The target was a DUF4913 domain-containing protein from Streptomyces. Its binding site was a mostly helical surface, with a cluster of aromatic side chains bordered by acidic ones.

Target sequence: MEPAERQERLRELAVWVDWLRTTFELHNSIPTCWYLHSPVVEHLTALYAGWIRTYAGEQVPGRELAEVDWINALHALTPRLQLAACAAGQHEQPPPMPRKRPGAADDFETFLETSRSTTEPARHPAEADLGRRRAENALTGR

The starting design was a 67-residue minibinder, two helices joined by a loop: SREQIERMERELERMQKFIDRMAKRIKERNDDDDGDDGGAFERRILRIAKRQFERMMRILERMLKRA

Structure prediction before any mutation:
């Protein structure tokens, strides 16, 4: 996606999010920093697309439940939009990632590497080799 | 169902207020003589919001008739 196109879409979405927050009193559920968080942006984008599909066209007889479905989807999505760090006033920066506890994150990475060997056929050797060469170059400076 | 009616009435009141506010904002932007239509997506959103308002008003009227 072109950067200018993404910027324009975010501007459009921001106008609509203002409509959404005001109309449905969601100021506490949708943080002011929503545009910094990709999962929140994706959820709001989907909800906006559904809003347009539901309300922009002519009303089709027998489709009145679609309008209720959109409202129900909004209320079901609302708890997923809250971010505890933003609610606590830390919205200008994402909280720093906690350092991985020794073992917990390493155990997950070990699982992924072991599962790759046993679950799928071996990948093309060039892909695996490329990864090692990058790490090796970073350490040696070659 | 009475709680649903009251919630919908409050939501409709807020929709009307936002529609009025957005229409005023678009008018003020055009008065700045900023060329061709810097408010294209505001106008689109306003149009769709008016349709949503009208459709929800019809749903509310049906709910009141069944009561």
């Amino acid at each position: 996606m072109e950067p200018a196109e993404r910027q324009e879409r975010l501007r459009e979405l921001a106008v609509w999010v203002d409509w959404l927050r005001t109309t449905f009193e969601l100021h506490n559920s949708i943080p002011t920093c929503w545009y910094l968080h990709s999962p929140v942006v994706e959820h709001l984008t989907a909800l906006y697309a559904g809003w347009i599909r539901t309300y922009a066209g002519e009303q089709v007889p027998g489709r009145e439940l679609a309008e209720v479905d959109w409202i129900n989807a909004l209320h079901a999505l609302t708890p997923r939009l809250q971010l505890a760090a933003c609610a606590a006033g830390q919205h200008e920066q994402p909280p720093p990632m906690p350092r991985k506890r020794p073992g917990a994150a390493d155990d997950f990475e070990t699982f992924l590497e072991t599962s790759r060997s046993t679950t799928e056929p071996a990948r093309h050797p060039a892909e695996a080799d490329l990864g090692r060469r990058r790490a090796e170059n970073a350490l040696t400076g070659r | 169902s009475r709680e649903q009616i009251e919630r919908m009435e409050r939501e409709l009141e807020r929709m009307q207020k936002f529609i009025d506010r957005m229409a005023k904002r678009i008018k003020e932007r055009n008065d700045d003589d900023d060329g061709d239509d810097g408010g294209a997506f505001e106008r689109r959103i306003l149009r769709i919001a008016k349709r949503q308002f009208e459709r929800m008003m019809r749903i509310l009227e049906r709910m009141l008739k069944r009561a």

None of these binders was made or assayed; all structures and effects on binding are predictions. Each variant was compared with the baseline, the best design up to that point.

## Variant 1: R44Q+I45A

Predicted affinity fell sharply with R44Q+I45A. In the binder's second helix, R44 had formed a salt bridge with target E12, and I45 had rested against target V15, W16 and W51. The variant could not be placed reliably. Losing the charge, the hydrophobic bulk or both could explain this.

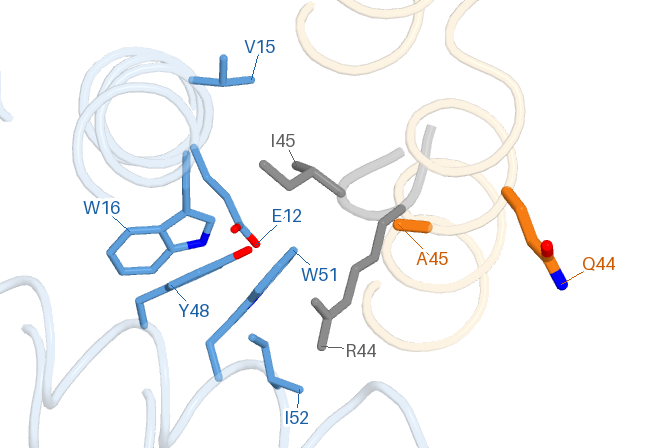
R44Q+I45A laid onto the earlier design's pose near target E12, V15, W16 and W51, with old side chains gray, new ones orange and target residues blue. These views use one predicted model apiece and draw its polar contacts as dashes; the description keeps to bonds found in a majority of the models.

## Variant 2: R21Q+R44L

R21Q+R44L was computed to be unfavorable. Binder R21, in the first helix, had only grazed target T22, so the loss of R44's salt bridge to target E12 seemed the likelier cause. With paired swaps and an uncertain pose, that remained an inference.

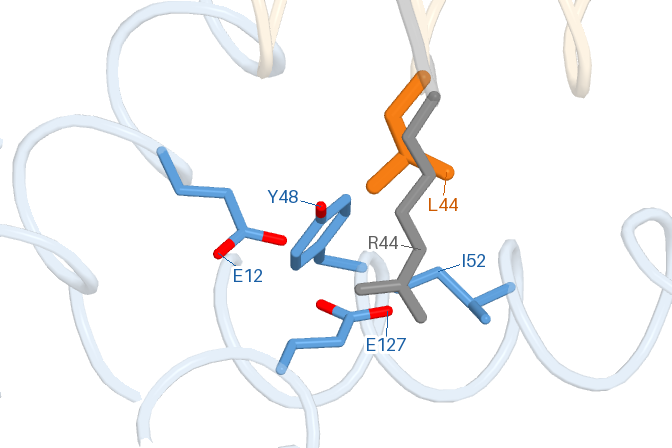
R44L beside target E12, Y48 and I52.

## Variant 3: M15I

The predicted effect of M15I was negative. This first-helix methionine had lain against target W19 and T23, and no dependable pose emerged without it. Isoleucine is also hydrophobic, but it branches near the backbone and may have lacked the necessary reach and flexibility.

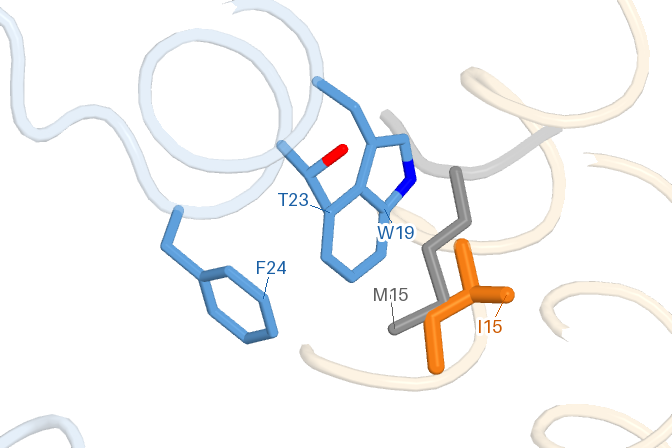
M15I with target W19, T23 and F24.

## Variant 4: I48K

With I48K, predicted affinity dropped steeply. From the second helix, I48 had covered target W51, Y55 and A56. The lysine's placement was unresolved, but a charge on this largely nonpolar patch would probably be costly to bury.

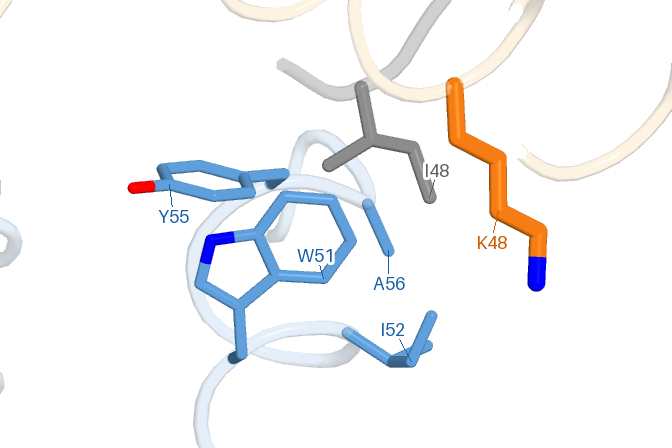
I48K with target W51, I52, Y55 and A56.

## Variant 5: Q52A

Q52A had a strongly negative predicted effect. Binder Q52, a turn beyond I48, had touched target W19 and Y55 while hydrogen bonding to target W51 and Y55. Alanine can neither make those bonds nor fill that space, which plausibly explained why no convincing complex was found.

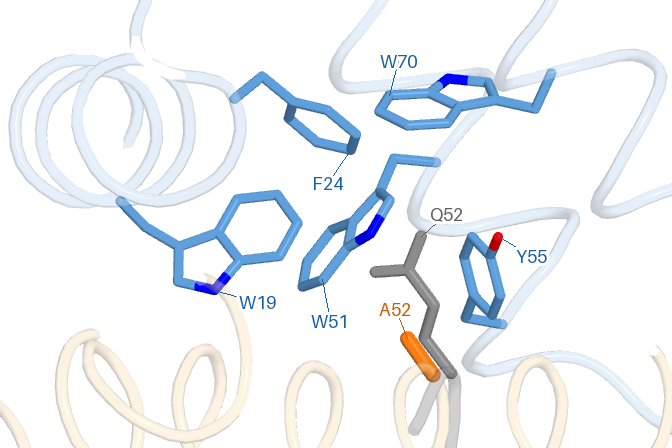
Q52A among target W19, W51 and Y55.

## Variant 6: I48E

I48E was computed to be highly unfavorable, and left the binding mode uncertain. Both signs of charge had now failed at the position facing target W51, Y55 and A56, suggesting that this patch needed a nonpolar partner.

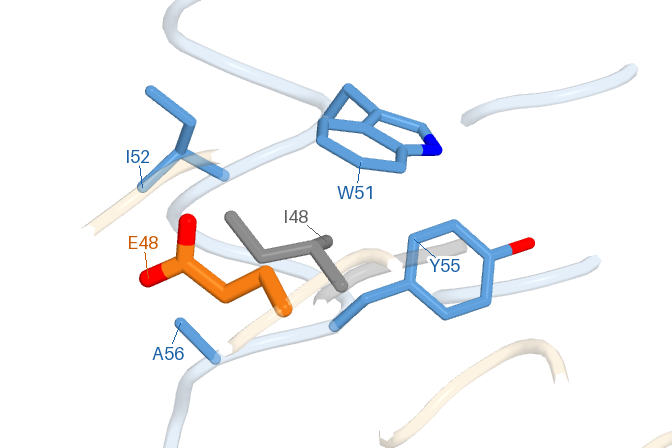
I48E near target W51, I52, Y55 and A56.

## Variant 7: M15E+R55D

M15E+R55D brought a large decrease in predicted affinity. Binder R55, in the second helix, had paired with target E67, hydrogen bonded to the backbone of target T54 and G57, and leaned on target Y55 and Q59. Aspartate might repel E67, while glutamate at binder position 15 would bring a charge toward target W19. There was no reliable pose, and either swap could have been responsible.

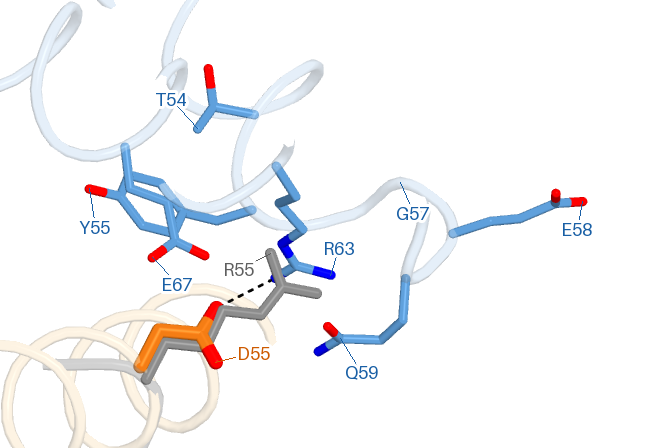
R55D with target T54, Y55, G57, Q59 and E67.

## Variant 8: Q52L

For Q52L, predicted affinity fell by a wide margin, and the binder had no well-defined position. Leucine is close to glutamine in size, but its side chain cannot hydrogen bond to target W51 or Y55. Together with Q52A, this suggested that the amide mattered, even in such aromatic surroundings.

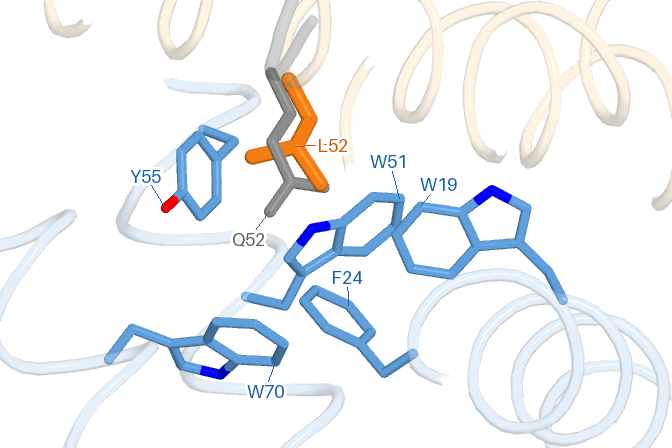
Q52L near target W19, W51 and Y55.

## Variant 9: I48M

I48M decreased predicted affinity. The penalty was smaller than for the charged swaps here, as would be expected of a nonpolar side chain facing target W51 and Y55. The pose was again doubtful, but isoleucine's compact, branched shape apparently counted too.

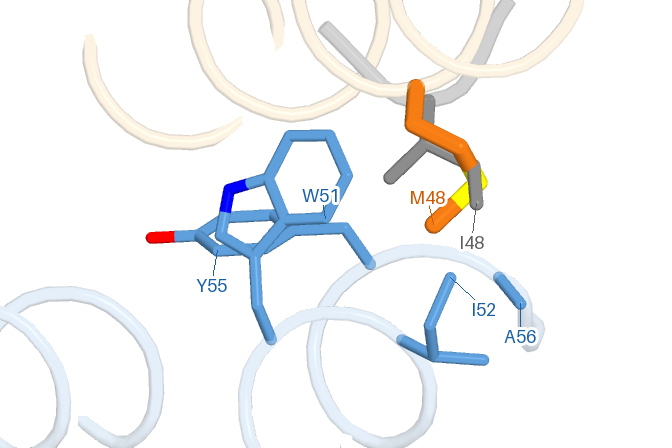
I48M beside target W51, I52, Y55 and A56.

## Variant 10: I45E+R55M

The pair I45E+R55M was computed to be very unfavorable. One swap put a charge where binder I45 had met target V15, W16 and W51; the other removed the group that let binder R55 pair with target E67. Both were plausible liabilities, and no trustworthy pose was obtained. The starting design remained the baseline.

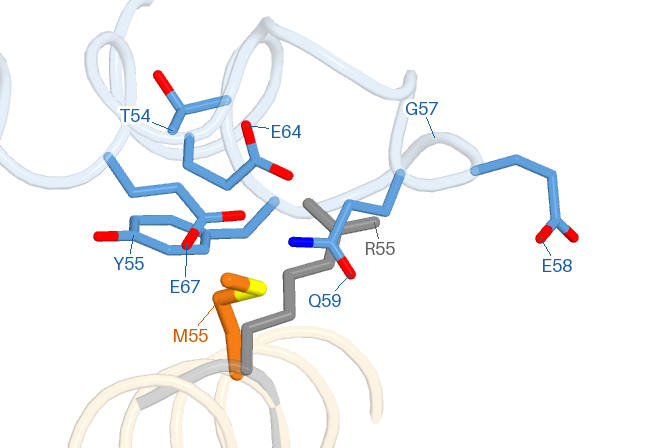
R55M laid onto the earlier design's pose near target Y55, Q59 and E67.

## Variant 11: A49L

Predicted affinity rose with A49L. This second-helix position touched target W19 and W51 both before and after, so leucine probably filled the space against those rings more completely. Elsewhere, binder F41 lost contact with target E8, and binder R51 stopped packing against target A56. The variant became the baseline.

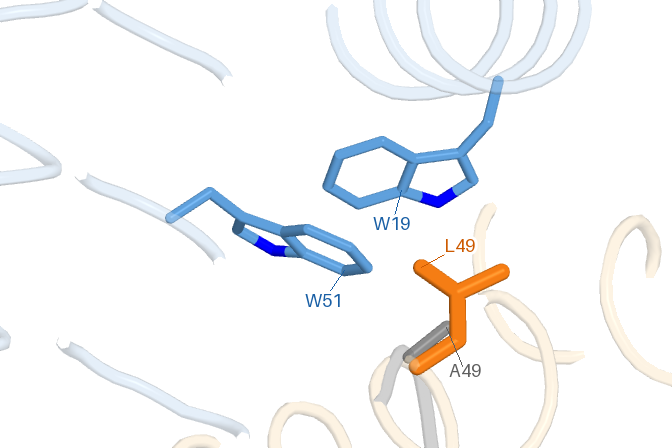
A49L with target W19 and W51.

## Variant 12: F18V

The predicted effect of F18V was strongly negative. In the first helix, F18 had spread across target D18, W19 and T22. Valine was probably too short to cover that surface, and it also suits helices less well. The variant's placement was uncertain, and the swap was discarded.

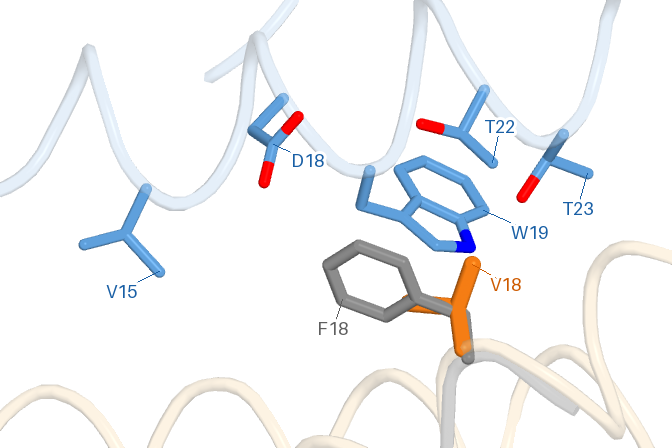
F18V laid onto the earlier design's pose near target D18, W19 and T22.

## Variant 13: E11I+F18W

E11I+F18W was computed to be favorable. Binder position 11, in the first helix, still touched target F24, now with a nonpolar side chain in place of an acid. Binder W18 kept the contacts with target W19 and T22, reached target V15 and hydrogen bonded to target D18, something an indole can do and a phenyl ring cannot. Either swap could have supplied the gain, and both joined A49L in the baseline.

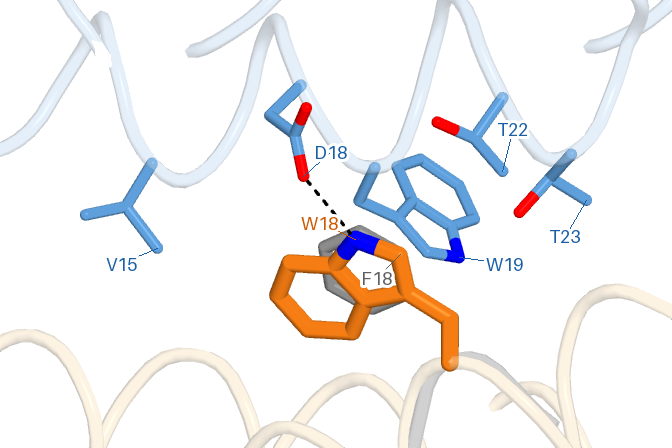
F18W near target V15, D18, W19 and T22, with the old binder laid onto the new pose.

## Variant 14: K24E+K65E

K24E+K65E left predicted affinity about the same. These positions, one on each binder helix, had no persistent contact with the target before or after, which probably explained their tolerance of charge reversal. Neither swap was kept.

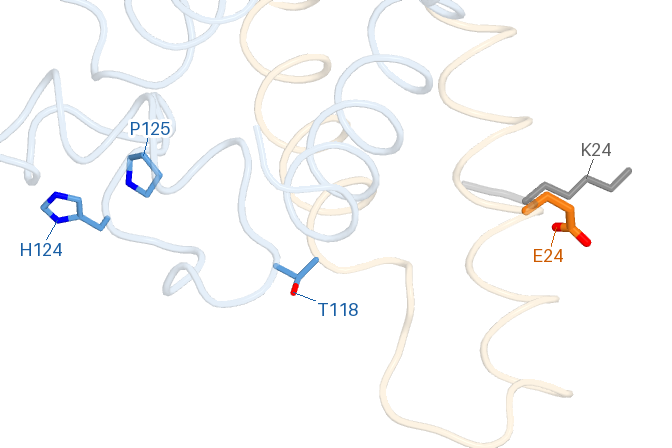
K24E with target T118, H124 and P125.

## Variant 15: R51N+M56W

With R51N+M56W, both in the second helix, predicted affinity increased. Binder M56 had made no lasting contact, whereas W56 nestled against target F24, Y55, W70 and I71 and hydrogen bonded to target Y55 and E67. At binder position 51, the hydrogen bond to the target backbone moved from A56 to Y55, and binder M15 regained contact with target T23. The tryptophan's new footprint seemed the likelier source of the gain, although it was never tried alone. Both swaps entered the baseline.

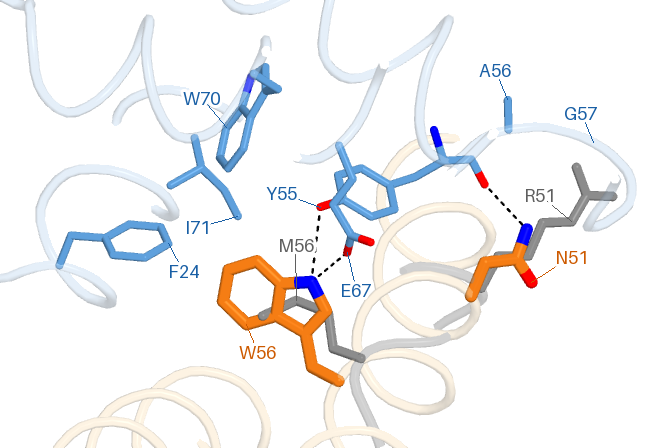
R51N+M56W with target F24, Y55, A56, E67, W70 and I71.

## Variant 16: G38R

The predicted effect of G38R was roughly neutral. Neither glycine nor arginine engaged the target consistently from this spot in the binder's loop, so the added charge presumably stayed in solvent. The baseline kept its glycine.

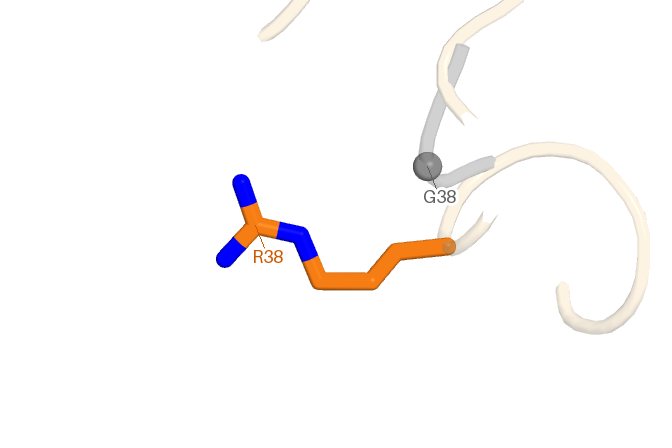
G38R with the old binder laid onto the new pose and no target residue close enough to draw.

## Variant 17: E6R+D32A

Predicted affinity was essentially unchanged by E6R+D32A. Lying toward opposite ends of the binder's first helix, these positions had no stable target partner in either form. The swaps were not carried forward.

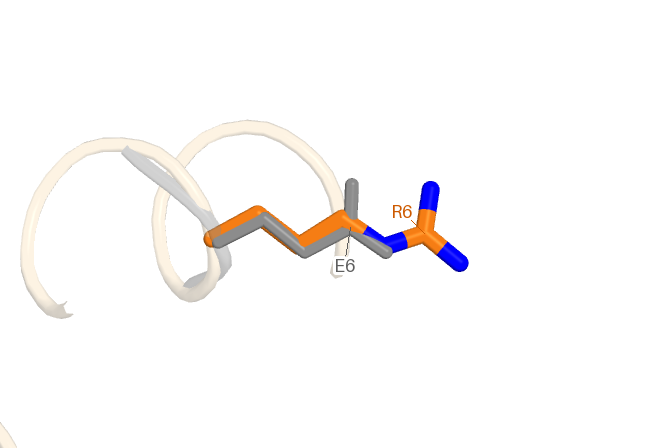
E6R, with no target residue near enough to show.

## Variant 18: R14N+M15H

R14N+M15H lowered predicted affinity. In the first helix, N14 preserved arginine's packing and backbone hydrogen bond with target T23, but the salt bridge to target E25 became a hydrogen bond. Binder R10 picked up a salt bridge to E25 instead, and binder I48 lost a contact with target I52. Binder H15 still touched target W19 and T23, though its polar ring may have suited them less well than methionine. The cost could not be assigned to either swap, and the baseline stood.

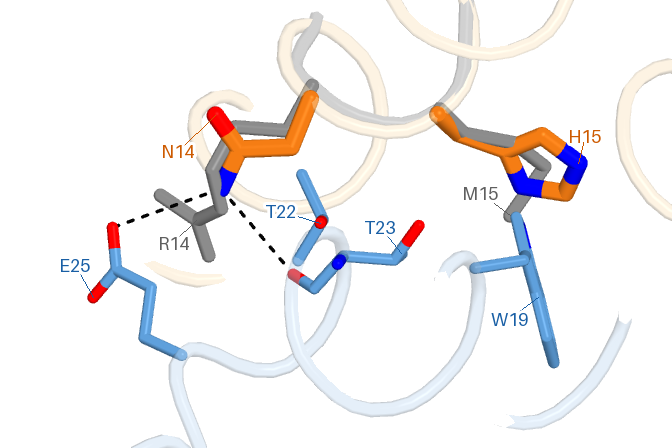
R14N+M15H with target W19, T22, T23 and E25.

## The resulting design

The best design was variant 15, carrying E11I+F18W+A49L+R51N+M56W. Its predicted affinity was far above that of the start, and its interface was modelled with confidence.

Final sequence: SREQIERMERILERMQKWIDRMAKRIKERNDDDDGDDGGAFERRILRILKNQFERWMRILERMLKRA

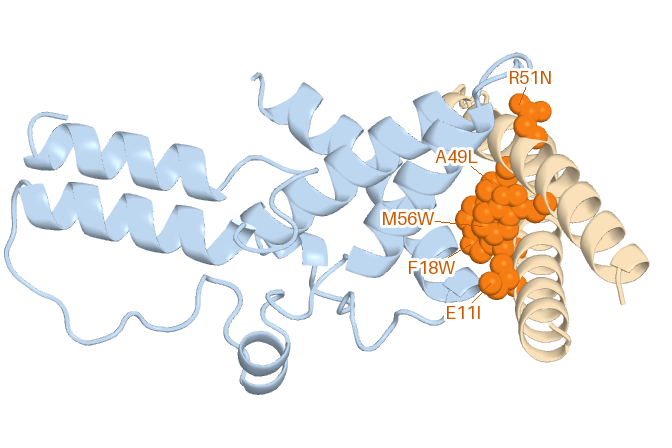
The whole final complex, with the target pale blue, the binder pale orange and side chains that differ from the start as orange spheres.

## What this target wants

The predictions favored close hydrophobic cover of the target's aromatic cluster. On the binder's second helix, that meant isoleucine at 48 against target W51 and Y55, and leucine rather than alanine at 49 against target W19 and W51, with binder F41 and I45 extending the surface over target V15. On the first helix, they favored methionine at 15 and a large aromatic ring at 18, both against target W19. Binder I11, W18, N51 and W56 belonged to the best design, although each arrived in a pair of swaps.

Well-placed polar groups appeared to complete the fit. Glutamine at binder position 52 hydrogen bonded to target W51, and binder W18 and W56 combined packing with hydrogen bonds to target D18 and E67. Around the rim, binder R14, R44 and R55 paired with target E25, E12 and E67, respectively. Every variant that replaced one of these arginines lost predicted affinity, though always alongside another swap.

The predictions argued against a charge at binder position 48, a small side chain at 18, loss of the amide at 52 and, less directly, a small or acidic residue at 45. Changing charges away from the interface made little computed difference.